# Side-chain replacements in an antibody Fv against acylphosphatase

The target was acylphosphatase from an unclassified Bacteriovorax.

Target sequence: MKVSFYVYGRVQAVMFRKTFCYGAIARKLEAGATNDRQNRERVLCSVCGDSDNIQQFLEELQTLDTLNSWGAKVLNIEVLEEFHDLEKHEITTTNVDHKPRTQDIEFFL

Starting Fv, with heavy (H:) and light (L:) chains each numbered sequentially: VH: EVQLVQSGAEVKKPGSSVKVSCKASGGSFRRANISWVRQAPGQGLEWMGGYFVLLGMPNYAQKFQGRVTITADESTSTAYMELSSLRSEDTAVYYCARADNPSPGVVRFNGLDFAYWGQGTLVTVSS VL: DIQMTQSPSSLSASVGDRVTITCRASQSVYNFLNWYQQKPGKAPKLLIYDASNLQSGVPSRFSGSGSGTDFTLTISSLQPEDFATYYCQQGYGGRATFGQGTKLEIK

The two are predicted to dock like this:
């Protein structure tokens, strides 16, 4: 299954994209995320993998009180009809570890 | 312009299953959430579950998890609800309802504002 | 599942009265709360979506307010055709729950 969507909320400048990709890896999903430069309240996301795992991931993504110790939080999701390819995203499950984090952060997703 | 037309009334015995259809016309079926809501005689509305057509993704109310199956066929623009292990308490009018999204190219995951309803299907479960 | 509690269960009022019906969610549903009117023998009709937005074709005497857990439907001047049962419904997380309903009777 392949799906792209916007997430809305506290999702830029709070390490959301890395949190999202690590959460996807933990669920055996390939994923990518890209900040929307024209709207600071949303991030463009894509996921590929098992449909049951994607469904669970979407539900958890929105229901957790916070996604990381920096306060990343998804308040709304809009699913796109058009899929955005994984390799076109800024942060992906393939490249998420290329820049090791330099700050304390806990991931809850 | 969106219309939902449901299959006809059914009389069922306890322990059997029922499958109700909901044919949609107008709007974008692909961008729809088709939900099923029942109402027992003299009682309130009860959401049973819904289906995001674009995602192929069902969501079920906990009460019905394991007894209800909701599917859709995009080629016929038809949604289905099947309820198994019927009991007399399942006697109700079953509605399909559509949450739509006026924004082109997207589907709202939250909201589920059911602007469009089918005519209802009476399912009577009697021994 | 998120539980929705509606108050009152029934209400009697006169034509011209201001009527309020409240709905409380067991957890925050943000603004994803809808209001419906249902007359006997008919499917529900959407009145208010996303807490406060009036659905097309619904009279302006209907209004909604609230966010998070506490929501209110208001009819500013009750009309004879407003005799019906009213439901709130949350739509958070791709799931829905209806309140138990409020029967509005005209004195």
């Amino acid at each position: 299954m392949k799906v792209s969507f916007y997430v809305y909320g506290r999702v830029q400048a709070v390490m959301f994209r890395k949190t999202f990709c690590y959460g996807a890896i933990a669920r055996k999903l390939e994923a990518g995320a890209t900040n929307d430069r024209q709207n600071r309240e949303r991030v463009l996301c894509s996921v590929c993998g098992d449909s049951d795992n994607i469904q669970q991931f979407l539900e958890e993504l929105q229901t957790l009180d916070t996604l990381n110790s920096w306060g990343a939080k998804v308040l709304n999701i809009e699913v796109l009809e058009e899929f955005h390819d994984l390799e076109k995203h800024e942060i992906t499950t393939t490249n998420v570890d290329h820049k090791p984090r330099t700050q304390d952060i806990e991931f809850f997703l | 312009e969106v219309q939902l037309v449901q299959s006809g009334a059914e009389v069922k015995k306890p322990g059997s299953s029922v499958k109700v259809s909901c044919k949609a016309s107008g709007g974008s079926f692909r961008r729809a959430n088709i939900s099923w809501v029942r109402q027992a005689p003299g009682q309130g509305l009860e959401w049973m579950g819904g289906y995001f057509v674009l995602l192929g993704m069902p969501n079920y109310a906990q009460k019905f998890q394991g007894r209800v199956t909701i599917t859709a066929d995009e080629s016929t623009s038809t949604a289905y609800m099947e309820l198994s292990s019927l009991r007399s308490e399942d006697t109700a009018v079953y509605y399909c309802a559509r949450a739509d999204n006026p924004s082109p190219g997207v589907v709202r995951f939250n909201g589920l504002d059911f602007a469009y309803w089918g005519q209802g299907t009476l399912v009577t479960v009697s021994s | 599942d998120i539980q929705m509690t509606q108050s009152p269960s029934s209400l009697s009022a006169s034509v011209g009265d201001r009527v309020t019906i409240t709905c409380r969610a067991s957890q925050s549903v943000y603004n994803f709360l809808n209001w419906y009117q249902q007359k006997p023998g008919k499917a529900p009709k959407l009145l208010i979506y996303d807490a406060s937005n009036l659905q097309s074709g619904v009279p302006s005497r209907f209004s909604g307010s609230g966010s998070g857990t506490d929501f209110t439907l208001t009819i500013s001047s009750l009309q004879p055709e407003d005799f019906a049962t009213y439901y709130c419904q949350q739509g958070y997380g791709g799931r829905a729950t209806f309140g138990q309903g409020t029967k509005l009777e005209i004195k």

Every structure and binding effect described here was predicted by computer, not measured.

## 1. H:G105N and H:R108I

Both replacements lay in CDR-H3. H:Gly105 formed a backbone-to-backbone hydrogen bond with Glu81 of the target (target residues carry no prefix), while H:Arg108 only grazed Ile77.

The mutant showed a large predicted loss against the starting design, which remained the baseline. No reliable bound structure emerged. Glycine can adopt backbone angles that other residues disfavor, so asparagine may have distorted the loop, but the two replacements could not be judged separately.

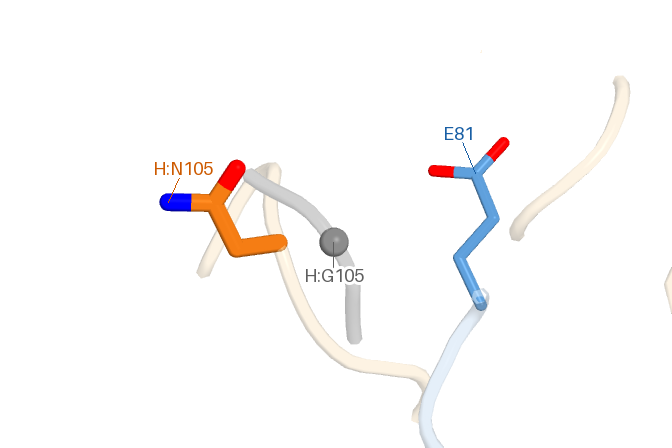
H:G105N near Glu81, with the old side chain in gray, the new one in orange and target residues in blue. These views use one predicted model apiece and draw its polar contacts as dashes; the discussion ignores those that don't recur across predictions.

## 2. H:L55F

H:Leu55, in CDR-H2, rested against Met1, Val3 and Val79, a hydrophobic patch on the target's strands.

With phenylalanine there, predicted affinity decreased sharply, and the baseline stood. The complex could not be modelled with confidence. Both residues are hydrophobic, which suggested a problem of shape: a rigid ring may not fit where the smaller, branched leucine did.

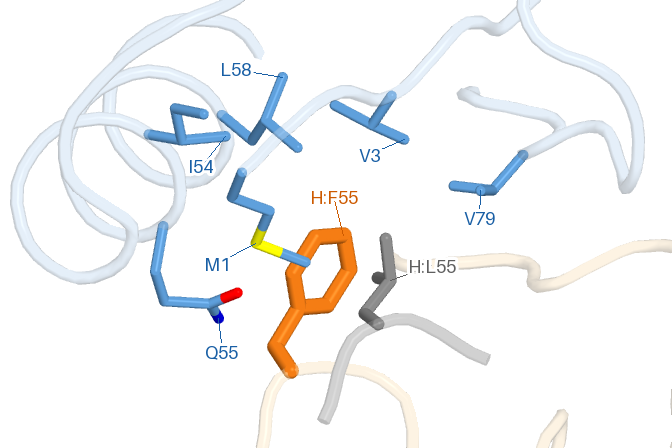
H:L55F among Met1, Val3, Ile54, Gln55, Leu58 and Val79.

## 3. H:M57F and H:S103K

H:Met57 in CDR-H2 packed against Gln55 on the target's helix. H:Ser103 in CDR-H3 had no lasting contact with the target.

This mutant was predicted to bind more tightly and became the baseline. H:Phe57 kept the Gln55 contact and also reached Met1, while H:Lys103 formed a salt bridge with Glu78. Another salt bridge appeared between L:Arg95 and Glu59. Broader packing and charge pairing were both plausible contributors, and neither replacement could be credited alone.

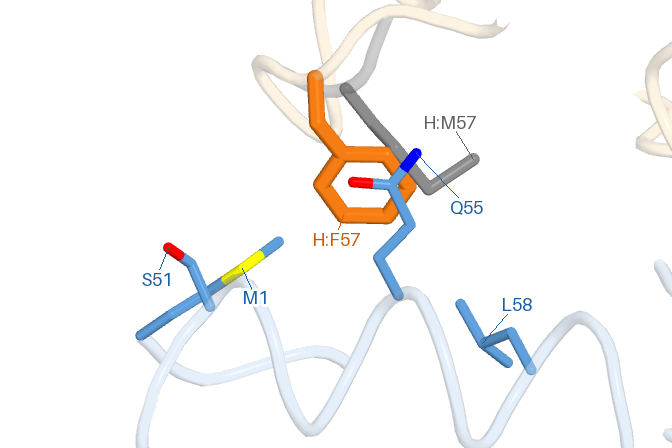
H:M57F with Met1, Ser51, Gln55 and Leu58.

## 4. H:R108W and L:Y92D

H:Arg108 still only brushed Ile77. L:Tyr92, in CDR-L3, donated a hydrogen bond to the backbone of Gln62.

The pair was predicted to be strongly deleterious and was discarded. The modelling gave no dependable pose. A charged aspartate side chain lacks tyrosine's reach and cannot donate that bond, and tryptophan adds rigid bulk, so either might have been responsible.

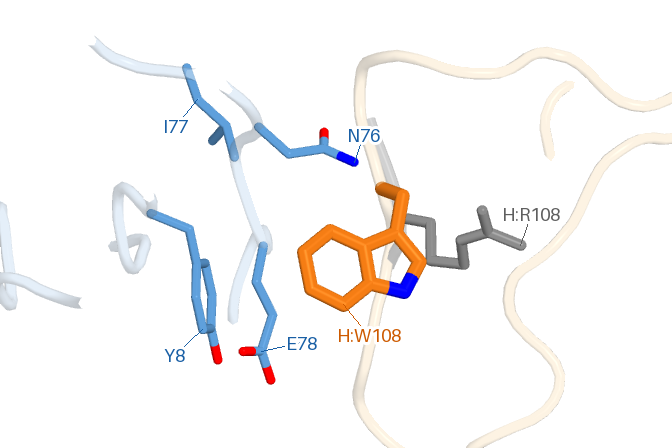
H:R108W beside Tyr8, Asn76, Ile77 and Glu78.

## 5. H:F109Y

H:Phe109 in CDR-H3 engaged Ile77 through both packing and a backbone-to-backbone hydrogen bond.

Adding the hydroxyl gave a predicted gain, and H:Tyr109 joined the baseline. Both interactions with Ile77 persisted, while H:Leu55 lost touch with Val3. These contacts did not explain the gain. A polar tip might suit a ring lying near Glu59 and Gln62, but no new hydrogen bond was seen.

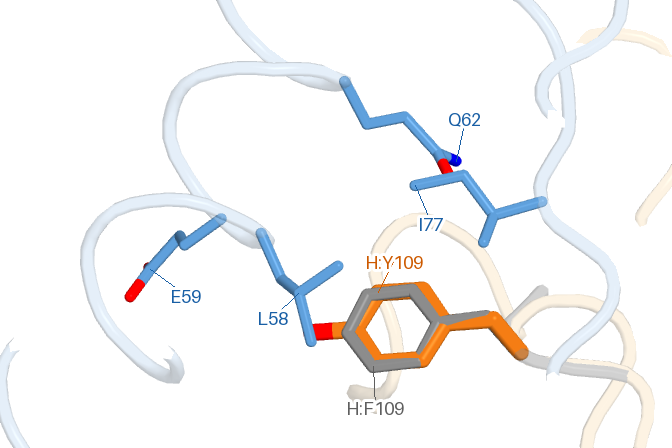
H:F109Y with Leu58, Glu59, Gln62 and Ile77.

## 6. H:L55F and L:Y92Q

In this baseline H:Leu55 touched Met1 and Val79. L:Tyr92 packed against Gln62 and hydrogen-bonded to its backbone.

Predicted affinity decreased steeply, so neither replacement was kept. H:Phe55 contacted Met1, Val3 and Val79, but its neighbor H:Leu54 came away from Val79. L:Gln92 merely skimmed Gln62 and Thr63. Given mutant 2, the phenylalanine could have accounted for the loss, although removing the tyrosine ring may have added to it.

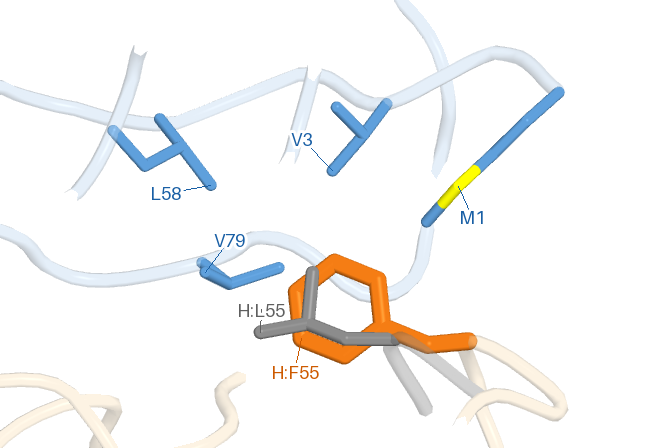
H:L55F against Met1, Val3, Leu58 and Val79.

## 7. H:V106N and L:Y30D

H:Val106 in CDR-H3 leaned on Glu78, and L:Tyr30 in CDR-L1 lay against Leu75.

The mutant was predicted to bind far more weakly, leaving the baseline unchanged. Its placement on the target was uncertain. Each replacement put a small polar or charged group where a largely nonpolar one had packed. Such groups are costly to strip of water, which may explain the result, though their shares were unresolved.

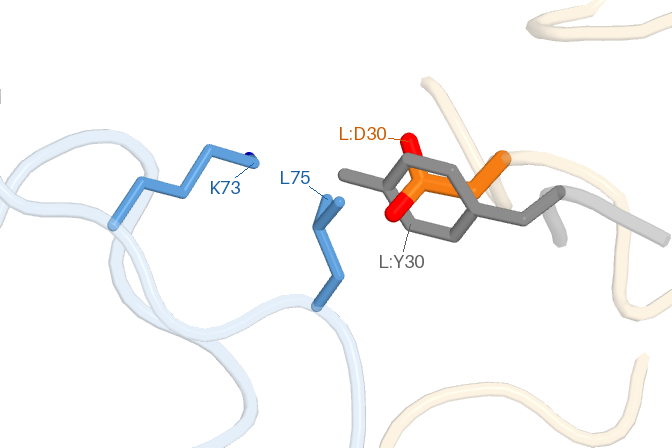
L:Y30D near Lys73 and Leu75.

## 8. H:R108W

Here tryptophan alone replaced H:Arg108, whose contact with Ile77 was marginal.

The replacement was predicted to be deleterious and was not retained. Yet H:Trp108 packed against Tyr8, Asn76, Ile77 and Glu78, and H:Asn110 gained packing with Asn76. Wider contact therefore did not bring a better prediction. This partly polar surface may have suited a flexible, positive side chain, especially with acidic Glu78 nearby. The milder loss than in mutant 4 hinted that L:Y92D had contributed there, although the baselines differed.

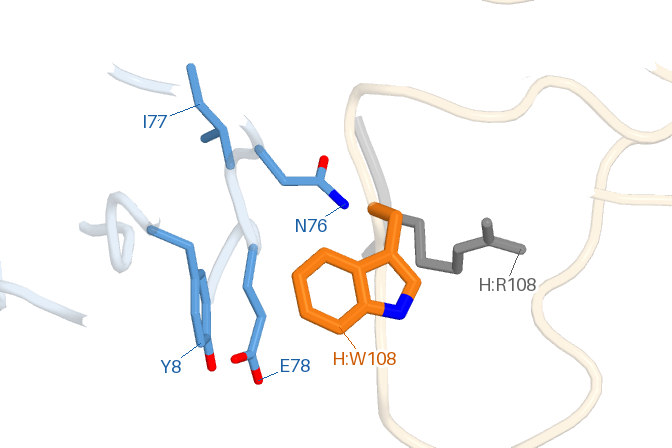
H:R108W with Tyr8, Asn76, Ile77 and Glu78.

## 9. H:P102D

H:Pro102 sat in CDR-H3 without any persistent target contact.

Aspartate was predicted to be neutral, and the baseline kept proline. H:Asp102 likewise stayed clear of the target. The position probably faced solvent, where a charge costs little, and the loop apparently did not depend on proline's rigidity.

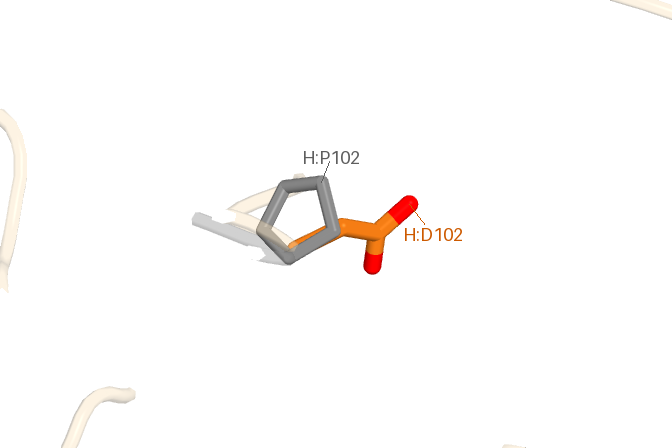
H:P102D, with no target residue close enough to be drawn.

## 10. H:L55W and L:G93E

H:Leu55 packed against Met1 and Val79, whereas L:Gly93 in CDR-L3 made only glancing contact with Gln62.

A large predicted loss followed, and both replacements were dropped. No trustworthy complex was obtained. Tryptophan probably aggravated the poor fit inferred for phenylalanine at this position. Glutamate could also have crowded Gln62 or restricted the loop, so the cause remained ambiguous.

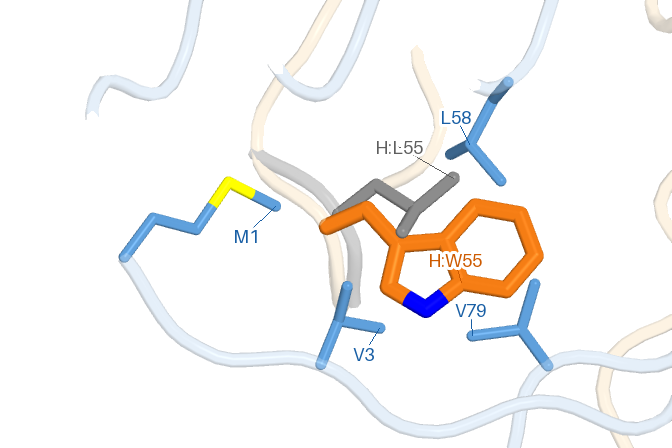
H:L55W, overlaid on the earlier design's pose, with Met1, Val3, Leu58 and Val79.

## 11. H:L54I

H:Leu54 in CDR-H2 touched Val79 and Glu81, where the target's strand ran into a loop.

Predicted affinity was essentially unchanged, and leucine stayed in the baseline. H:Ile54 contacted the same residues. The isomers match in size and hydrophobicity, and this site seemed indifferent to where the side chain branched.

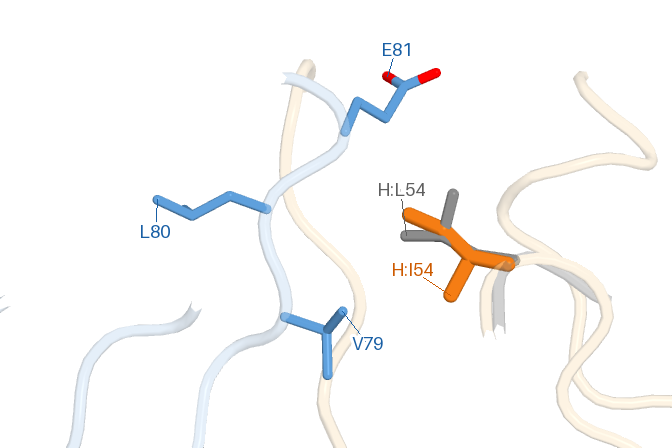
H:L54I beside Val79, Leu80 and Glu81.

## 12. L:G91H

L:Gly91, in CDR-L3, had no stable contact with the target.

Histidine was predicted to be beneficial and was carried into the baseline. L:His91 did not engage the target either, but contacts changed elsewhere. New packing joined H:Phe52 to Val79, H:Leu55 to Val3 and H:Phe57 to Ser51. Hydrogen bonds disappeared between H:Asn59 and Gln55, H:Asn110 and Gln62, and L:Tyr92 and the Gln62 backbone. The effect was presumably indirect: histidine may have braced the antibody's loops in an arrangement that seated CDR-H2 more snugly.

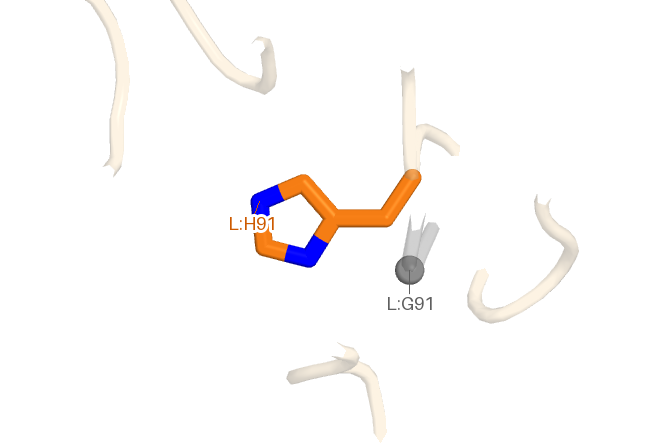
L:G91H, with no target residue near enough to appear.

## 13. H:R108W and L:F32S

H:Arg108 now hydrogen-bonded to Asn76. L:Phe32, in CDR-L1, covered Leu75 and Asn76.

Together the replacements produced a large predicted loss and were rejected. The antibody shifted on the target. H:Trp108 packed against Ile77 and Val79, forming a backbone-to-backbone hydrogen bond with the latter, while L:Ser32 scarcely reached Asn76. H:Phe57 picked up Glu59, and H:Val107 packed against Val79 and Leu80. However, H:Arg31 lost its salt bridge and packing with Glu81, and H:Phe52 left Val79. Weakening both holds on Asn76 may have let the interface slip.

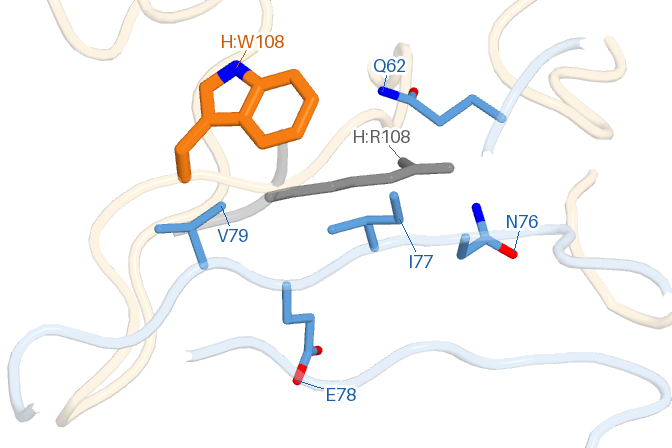
H:R108W with Gln62, Asn76, Ile77, Glu78 and Val79.

## 14. H:L55F

Phenylalanine was tested in the updated baseline, where H:Leu55 once more contacted Met1, Val3 and Val79.

The mutant was predicted to bind much more weakly, so leucine remained. H:Phe55 touched the same residues, but CDR-H3 lost a hydrogen bond from the H:Gly105 backbone to Glu81, the packing of H:Val106 against Tyr6, and the hydrogen bond between H:Asn110 and Asn76. The larger ring may have acted as a wedge, loosening contacts some distance away.

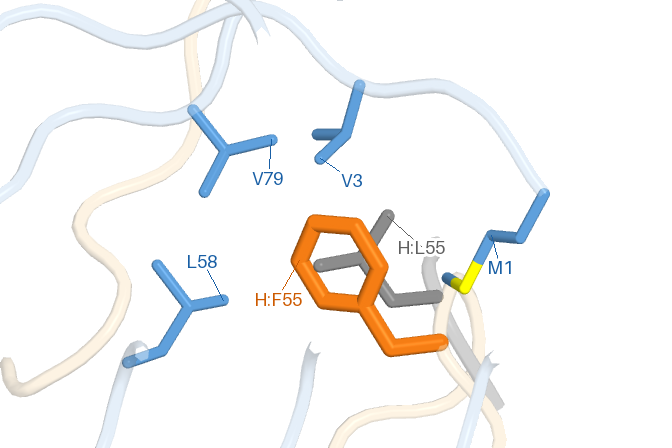
H:L55F beside Met1, Val3, Leu58 and Val79.

## 15. H:L54I and H:F57V

H:Leu54 lay against Val79, while H:Phe57 spanned Met1 and the helix residues Ser51, Ile54 and Gln55.

Predicted affinity decreased greatly, and the baseline was retained. H:Ile54 touched Val79 and Glu81, but H:Val57 reached only Gln55. H:Asn110 lost its hydrogen bonds to Asn76 and the Ile77 backbone, and L:Phe32 separated from Asn76. Because H:L54I had been neutral in an earlier baseline, valine was the likelier cause, probably being too short to bridge helix and strand.

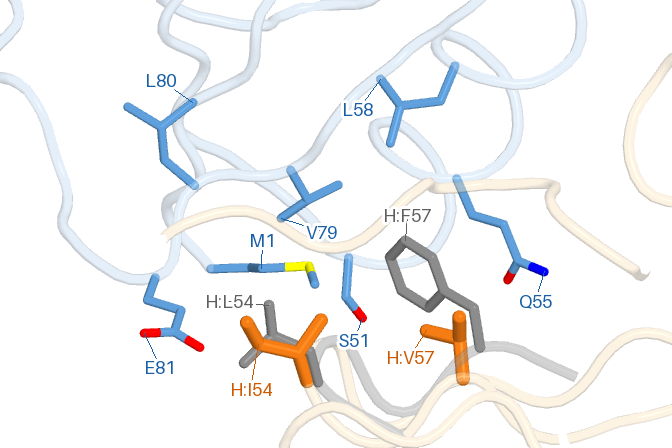
H:F57V and H:L54I with Met1, Ser51, Gln55, Leu58, Val79, Leu80 and Glu81.

## The final design and the target's preferences

The best design was mutant 12, carrying H:M57F, H:S103K, H:F109Y and L:G91H. It was predicted to bind far more tightly than the starting Fv, and its interface was modelled with confidence.

Final sequence: VH: EVQLVQSGAEVKKPGSSVKVSCKASGGSFRRANISWVRQAPGQGLEWMGGYFVLLGFPNYAQKFQGRVTITADESTSTAYMELSSLRSEDTAVYYCARADNPKPGVVRYNGLDFAYWGQGTLVTVSS VL: DIQMTQSPSSLSASVGDRVTITCRASQSVYNFLNWYQQKPGKAPKLLIYDASNLQSGVPSRFSGSGSGTDFTLTISSLQPEDFATYYCQQHYGGRATFGQGTKLEIK

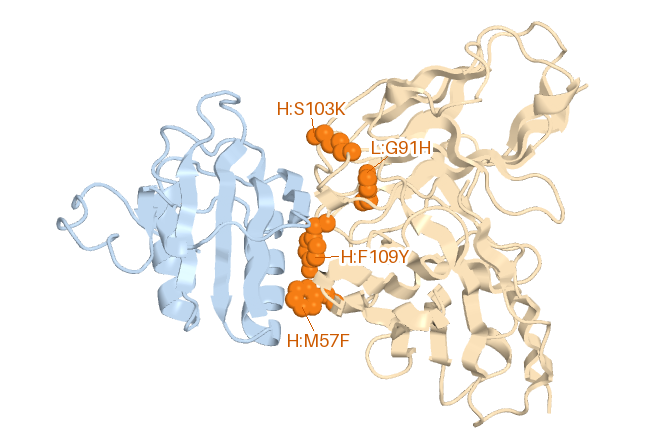
The whole final complex, with the target in pale blue, the binder in pale orange and side chains that differ from the start as orange spheres.

The predictions favored a binder that followed the target from Leu75 to Glu81. H:Gly105, H:Val107 and H:Tyr109 paired backbone to backbone with Glu81, Val79 and Ile77, while H:Val106 packed against Tyr6, Glu78 and Leu80. Positive side chains met the acids: H:Arg30 and H:Arg31 at Glu81, and H:Lys103 at Glu78. Asn76 took hydrogen bonds from H:Arg108 and H:Asn110, with aromatic L:Tyr30 and L:Phe32 covering Leu75. Many of these residues were never varied alone, so their individual worth remained uncertain.

Hydrophobic packing had to be sized to each site. The predictions favored leucine at H:55 against Met1, Val3 and Val79, accepted leucine or isoleucine at H:54, and preferred tyrosine to phenylalanine at H:109, against Leu58, Gln62, Ile77 and Val79. The best design also had a broad ring at H:57, spanning Met1 and the helix, and histidine in an apparently supporting role at L:91.

The clearest things to avoid, as predicted, were aromatic bulk at H:55 and tryptophan at H:108, even where they added contacts. On the weaker evidence of paired replacements, the predictions also disfavored valine at H:57, asparagine at H:105 or H:106, glutamate at L:93, and trading the rings at L:30, L:32 or L:92 for smaller polar or acidic side chains.